The target is the anti-sigma factor antagonist from Streptomyces, possibly a single domain of it.

Target sequence: MLEFRGDIDIAAAVELTPLLDAVTQRPAPRIVIDLRQVDFFDCSGLRLLTRARSRVLDHGGRIHLVCTHPLTLRVLRITGVAEVLPPRAGMAEALGSPGAASGRP

Starting binder sequence: MSEELLAELLRTAKRLYQTAKKSKNDEDLRVLAKFIIRSLERVARRTGRDTREIYERLYSTFRGTPFAEILREVLEEQ

The two are predicted to dock like this:
């Protein structure tokens, strides 16, 4: 489980990318990204989410997103990310859903 | 250094617009414009670049699209 806090901007993305790459590199990685404690989220954060999703799917894993911030949720819908990485309101809700999972057998 | 970060962010903004424009919803596009602008302003702050330069790059990136006017309107509201 990966809980993000504070600002997820360009500086955070530079720091977080190698960590996310490492945990998504495992075979069948299972990840939850929790944005509920994030105060600022921008295009760099969105890139980080989509990168993590792509890597998880490439390795046959599963990824879930927890997000409650209204502006972020709206951007996820506008950009189409919510369709392929559906946000849930809480951890239990996220873990009980399929999330984004590899289509590869 | 800081140019690579800016260029990548602008490429990201282009991709986000291509998806968002399919809705043909001006209110959604204004939300996206604000989201993109705040991202670029954060890069300017983190890298010490002039925000005017950043806005000029933003306009150039979307030149010839309807999004350029939306970006202008949003920036003028600030």
């Amino acid at each position: 489980m990966l809980e993000f806090r504070g600002d997820i901007d360009i500086a955070a993305a530079v720091e977080l990318t190698p960590l996310l790459d490492a945990v998504t590199q495992r075979p069948a990685p299972r990840i939850v990204i929790d944005l509920r404690q994030v105060d600022f989220f921008d295009c760099s954060g969105l890139r980080l989410l989509t990168r993590a999703r792509s890597r998880v799917l490439d390795h046959g894993g599963r990824i879930h997103l927890v997000c409650t911030h209204p502006l972020t949720l709206r951007v996820l819908r506008i950009t189409g990310v919510a369709e392929v990485l559906p946000p849930r309101a809480g951890m239990a809700e996220a873990l009980g859903s399929p999330g984004a999972a590899s289509g590869r057998p | 250094m800081s140019e690579e970060l800016l260029a990548e962010l602008l490429r990201t903004a282009k991709r986000l617009y291509q998806t968002a424009k399919k809705s043909k919803n001006d209110e959604d596009l204004r939300v996206l414009a604000k989201f993109i602008i705040r991202s670029l302003e954060r890069v300017a702050r983190r890298t010490g670049r002039d925000t005017r330069e950043i806005y000029e790059r933003l306009y150039s990136t979307f030149r010839g699209t309807p999004f350029a006017e939306i970006l202008r309107e949003v920036l003028e509201e600030q």

All structures and outcomes here are model predictions, untested by experiment.

Due to F to Y at binder position 35, the predicted interaction is severely undermined. In helix 2, F35 lies against target F41, D42, C43 and V75. Tyrosine adds target L46 and hydrogen bonds to the backbone of F41 through C43, but binder S39 loses its hold on C43, and binder T12 its hydrogen bond to target R47. Accommodating the hydroxyl probably disrupts neighboring contacts.

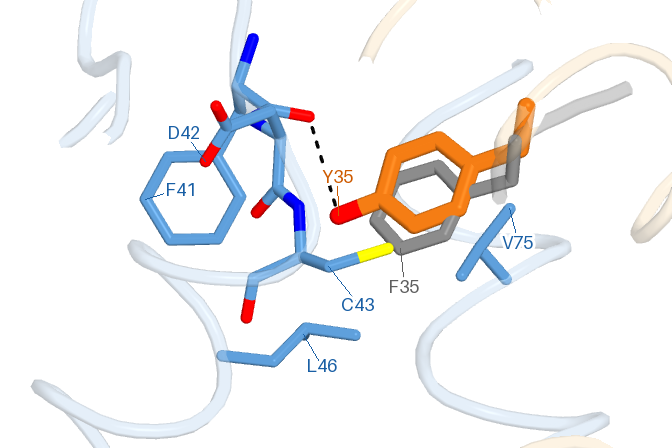
F to Y at position 35 beside target F41, D42, C43, L46 and V75, with the old side chain gray, the new one orange and target residues blue. Here and below, any dashes link polar atoms that lie close in one sampled model; the discussion ignores those that don't recur across predictions.

E to D at binder position 27, when compared with the incumbent (still the starting design), produces equivalent predicted binding. Either acid only grazes target R74, so shortening the side chain has little to disturb.

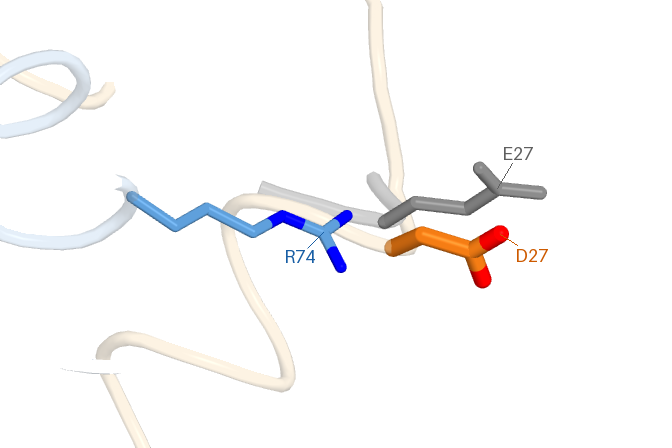
E to D at position 27, near target R74.

Bottom line on L to F at position 16: improved predicted binding. This helix 1 residue keeps target L46 and T79 and now reaches C43, while binder A20 gains target I78 and binder F35 gains target L46. The larger ring seems to fill this mostly nonpolar patch more completely. The design becomes the incumbent.

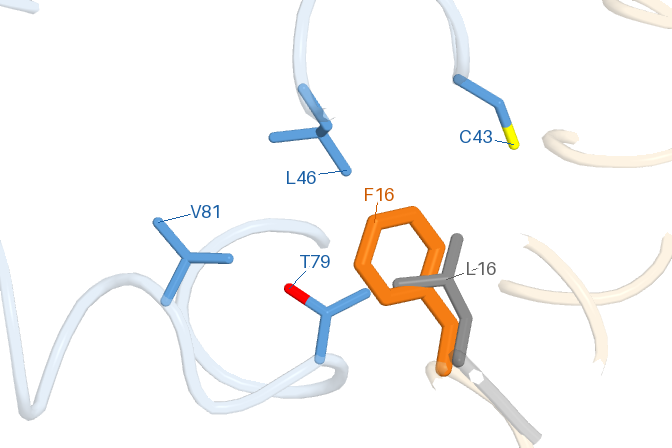
L to F at position 16, with target C43, L46, T79 and V81.

Due to V to F at binder position 43, the modelled interaction is reinforced. Both side chains rest on target I10 from helix 2, so no new partner explains the gain, though a ring may cover more of the isoleucine. F43 joins F16 in the incumbent.

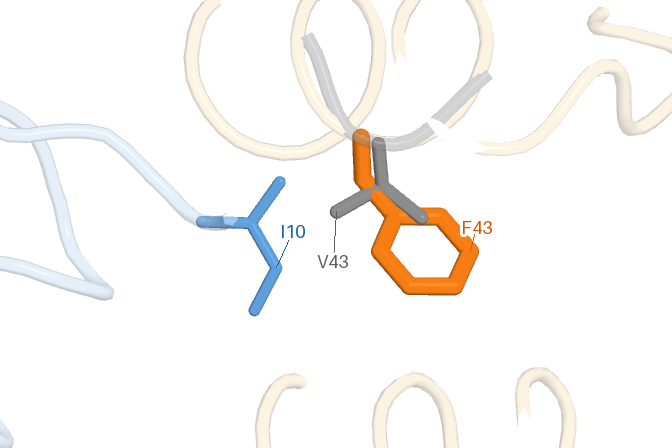
V to F at position 43, against target I10.

E to D at position 53, compared with the incumbent, produces equivalent computed binding. Neither residue has a lasting contact with the target from this spot in helix 3, and the binder keeps E53.

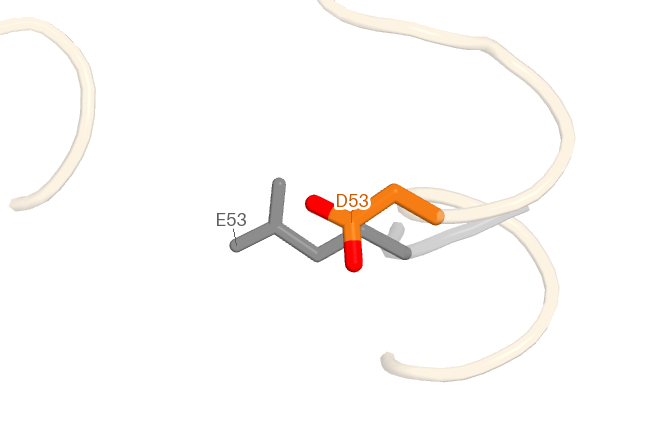
E to D at position 53, with no target residue close enough to show.

Bottom line on T to E at position 19, F to W at 35, R to N at 42 and F to N at 43: much poorer predicted binding. Binder N42 gives up the arginine's salt bridges to target D7 and D9. Binder N43 adds hydrogen bonds but puts a polar group on target I10, E19 brings a charge against target T79, and the bulkier W35 reaches target F40. The lost salt bridges are a plausible cause, but no change is tested alone.

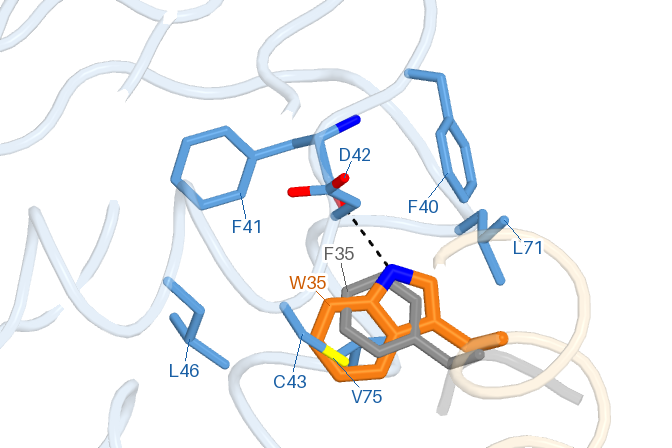
F to W at position 35, with target F40, F41, D42, C43, L46, L71 and V75.

Due to R to I at binder position 46, the predicted interaction is essentially undisturbed. Arginine in helix 2 pairs with the charge of target D9 and touches I10 and A11. Isoleucine lies against the same residues without a salt bridge, suggesting that nonpolar contact can stand in for it. The incumbent keeps R46.

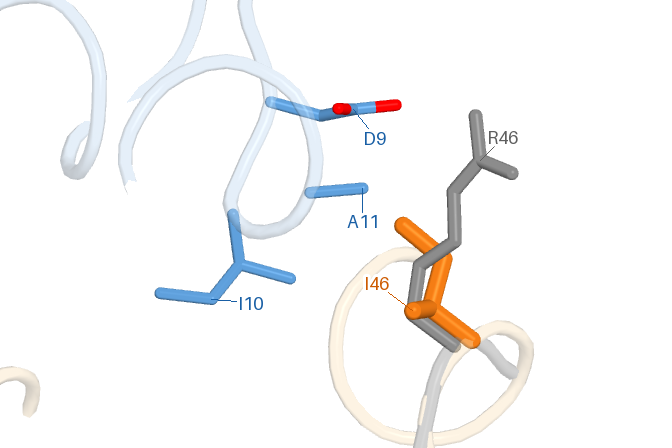
R to I at position 46, with target D9, I10 and A11.

S to D at position 39, compared with the incumbent, produces far looser predicted binding. Binder S39 nestles against target D42 and C43 and hydrogen bonds to the C43 backbone. Aspartate preserves that bond but sets a negative charge beside D42, and binder L9 and R46 lose target C43 and I10, respectively. Repulsion in a tight space is the likely reason.

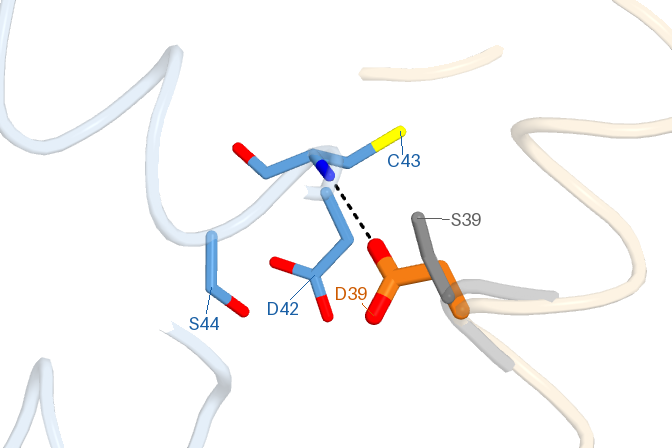
S to D at position 39, with target D42, C43 and S44.

Bottom line on L to A at position 9, A to D at 20, R to F at 38 and R to L at 42: much poorer modelled binding. Binder A9 no longer reaches target C43 and S44, and D20 trades target I78 for a place near the like-charged E83. Binder F38 and L42 still touch target F40, but forfeit, respectively, a hydrogen bond to the F41 backbone and the salt bridges to D7 and D9. Their separate costs are unknown.

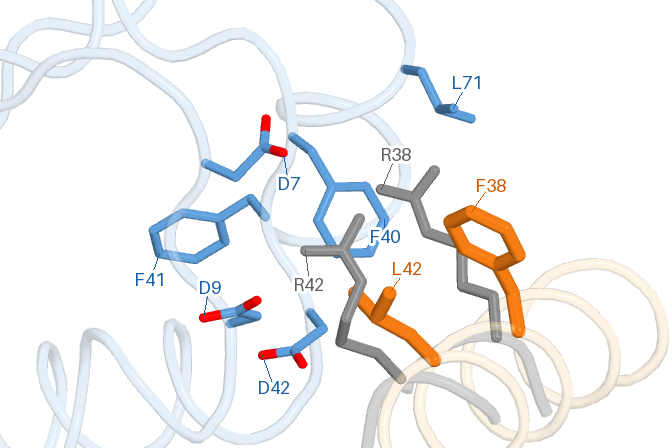
R to L at position 42 and R to F at 38, with target D7, D9, F40, F41, D42 and L71.

Due to L to I at position 5, D to Q at 28, R to G at 42 and F to Y at 43, the predicted interaction is severely undermined. Binder I5 and Y43 stay on target I10, while Q28 drops the salt bridge to target R74. Glycine at 42 abandons target D7, D9 and F40 and may also destabilize helix 2. Replacing R42 again accompanies a large loss, though never in isolation.

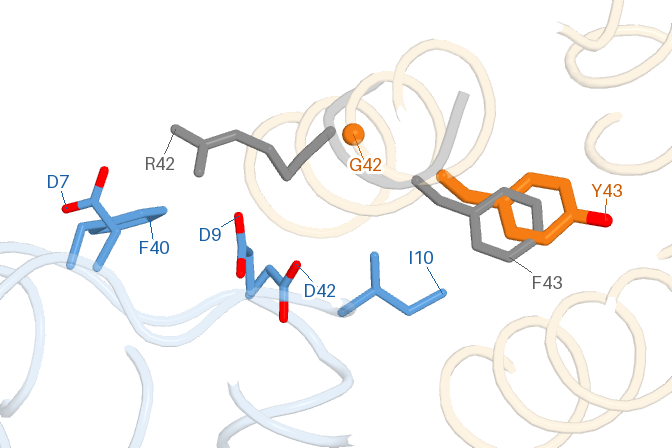
R to G at position 42 and F to Y at 43, with target D7, D9, I10, F40 and D42.

D to E at binder position 28, compared with the incumbent, produces equivalent predicted binding. The longer acid still touches target I78 but loses the salt bridge to R74, which therefore appears dispensable. The incumbent retains D28.

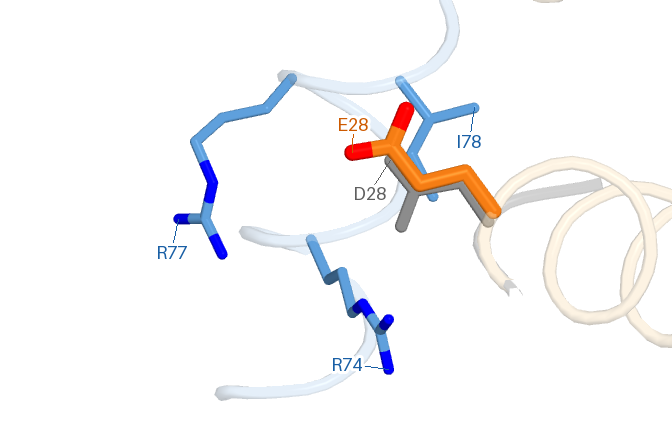
D to E at position 28, with target R74, R77 and I78.

Bottom line on R to K at position 46: predicted binding unaffected. Lysine preserves the salt bridge to target D9 and the contact with I10, letting go of A11. As with isoleucine, the position looks tolerant, and arginine stays.

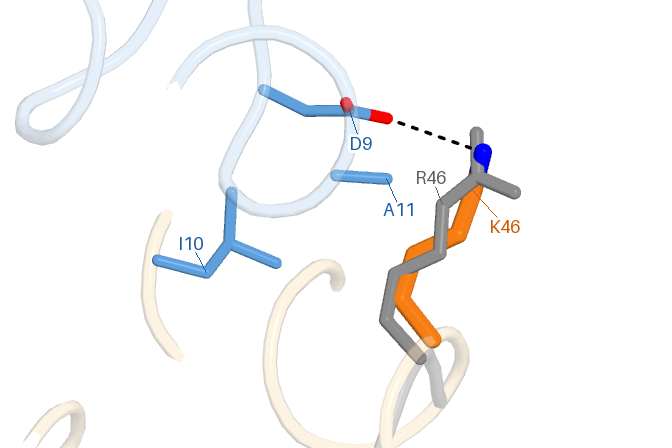
R to K at position 46, with target D9, I10 and A11.

Due to A to I at position 13, T to V at 19, V to F at 31 and R to A at 38, the predicted interaction is reinforced. Binder I13 reaches target C43, which F16 releases, and V19 stays on target T79. Binder F31 extends the valine's contact with target R74 and I78 to L71 and V75, and binder L32 gains I78. Binder A38 surrenders target F40 and the hydrogen bond to the F41 backbone. Added nonpolar contact probably outweighs that loss, though no single change can be credited. All four pass into the incumbent.

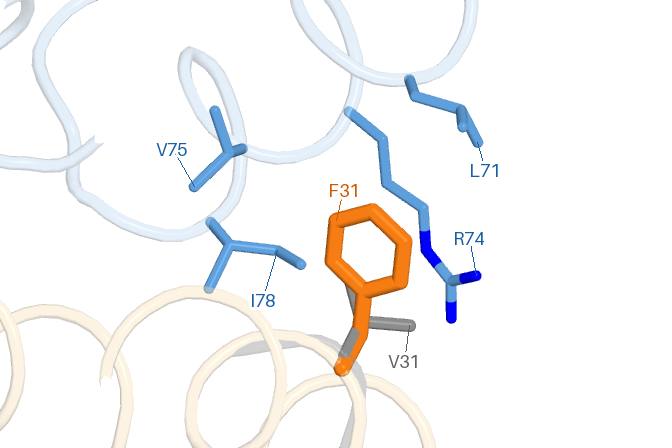
V to F at position 31, with target L71, R74, V75 and I78.

A to D at position 20, compared with the incumbent, produces looser predicted binding. Alanine in helix 1 sits on target I78, whereas aspartate lies near target E83. Binder K24 picks up I78, but V19 slips off target T79. Charge repulsion and lost packing probably both contribute.

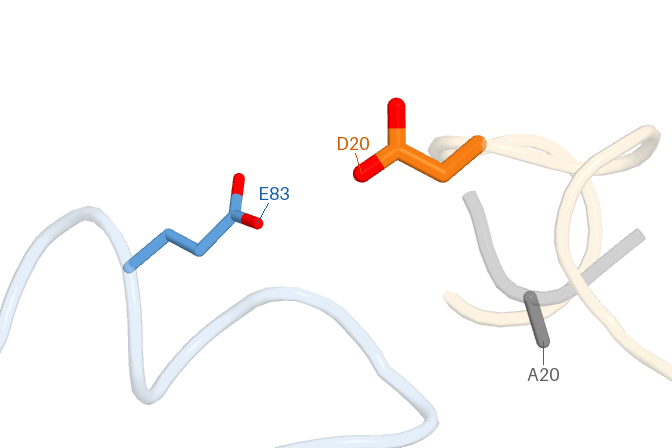
A to D at position 20 near target E83, with the old binder laid onto the new pose.

Bottom line on R to Y at position 15: computed binding unaffected. The arginine merely brushes target T50, and tyrosine finds no stable partner. Binder F16 gains target V81 without evident benefit, and R15 stays.

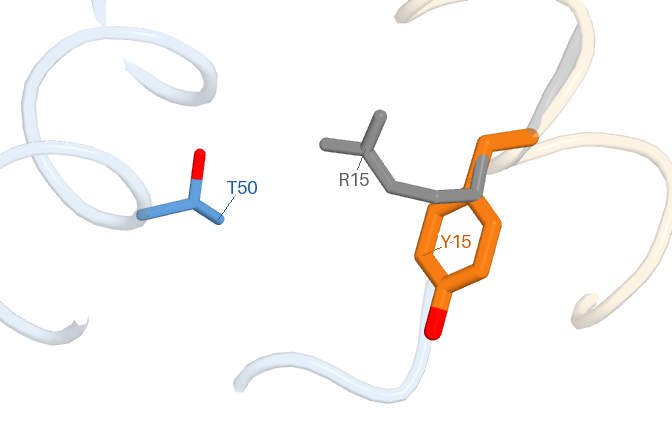
R to Y at position 15, near target T50.

Due to I to V at position 13, F to H at 16, F to I at 35 and R to K at 46, the predicted interaction is severely undermined. Binder V13 keeps target C43, and H16 keeps target L46 and T79, though with a more polar ring. Binder I35 retains only target V75, losing F41, D42, C43 and L46. Since lysine at 46 is neutral on its own, suspicion falls on the other changes, especially the loss of the ring at 35.

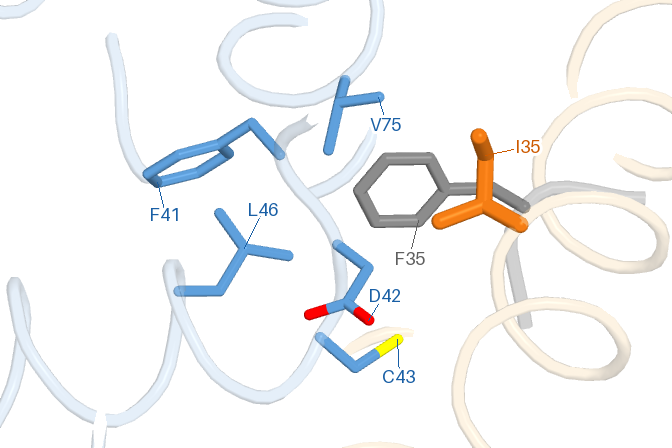
F to I at position 35, with target F41, D42, C43, L46 and V75.

T to M at binder position 47, compared with the incumbent, produces equivalent predicted binding. Methionine reaches target I10 where threonine has no steady contact, but binder F43 and R46 already cover it, perhaps leaving little to gain. The change is not kept.

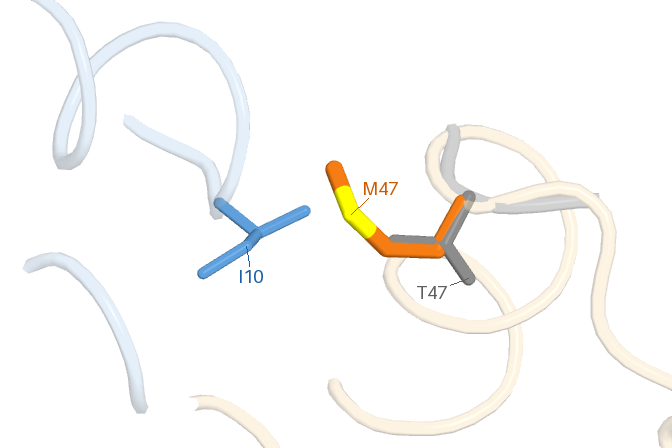
T to M at position 47, beside target I10.

Bottom line on E to D at position 27, now on the current incumbent: predicted binding unaffected. Both acids again only skim target R74, and E27 stays.

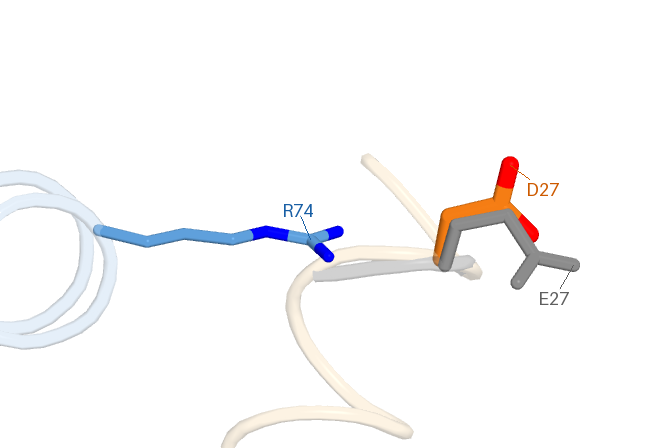
E to D at position 27 in the later incumbent, near target R74.

Due to R to Q at position 11, the modelled interaction is undisturbed. Neither side chain engages the target from this spot in helix 1, and the incumbent stands.

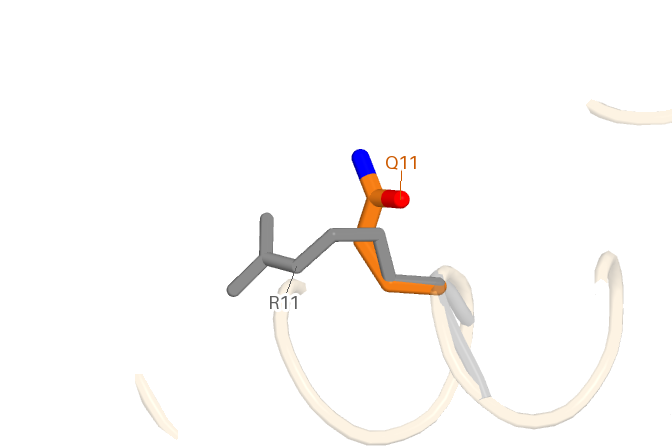
R to Q at position 11, with no target residue in range.

The best design overall carries I13, F16, V19, F31, A38 and F43. It is predicted to bind far better than the starting design, and its interface is modelled with confidence.

Final binder sequence: MSEELLAELLRTIKRFYQVAKKSKNDEDLRFLAKFIIASLERFARRTGRDTREIYERLYSTFRGTPFAEILREVLEEQ

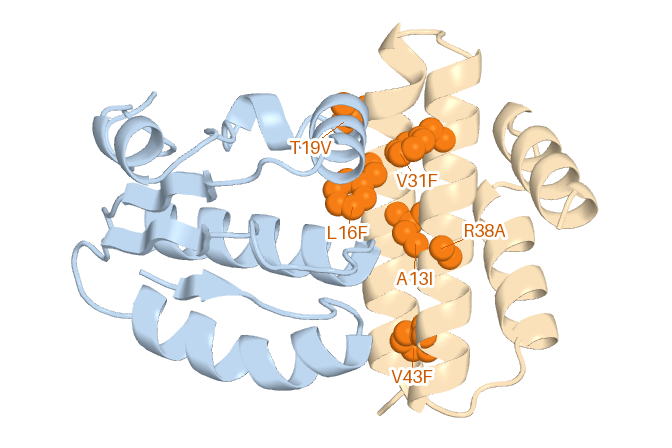
The final complex, with the target pale blue, the binder pale orange and side chains that differ from the start as orange spheres.

For this target, the predictions favor broad nonpolar contact from binder helices 1 and 2. They favor phenylalanine at position 35 over target F41, D42, C43, L46 and V75, at 16 on target L46 and T79, and at 43 on target I10. Binder F31, spanning target L71, R74, V75 and I78, is favored as part of a set with I13, V19 and A38. Among polar contacts, they favor a small, uncharged serine at 39 against the target C43 backbone and, on evidence from combined changes only, arginine at 42 facing target D7 and D9.

The predictions disfavor tyrosine at binder position 35 and aspartate at 39 or 20, near target D42 and E83. Designs with tryptophan or isoleucine at 35 also fare poorly, though alongside other changes. Binder positions 11, 15, 27, 28, 46, 47 and 53 tolerate the replacements tried, with no predicted gain.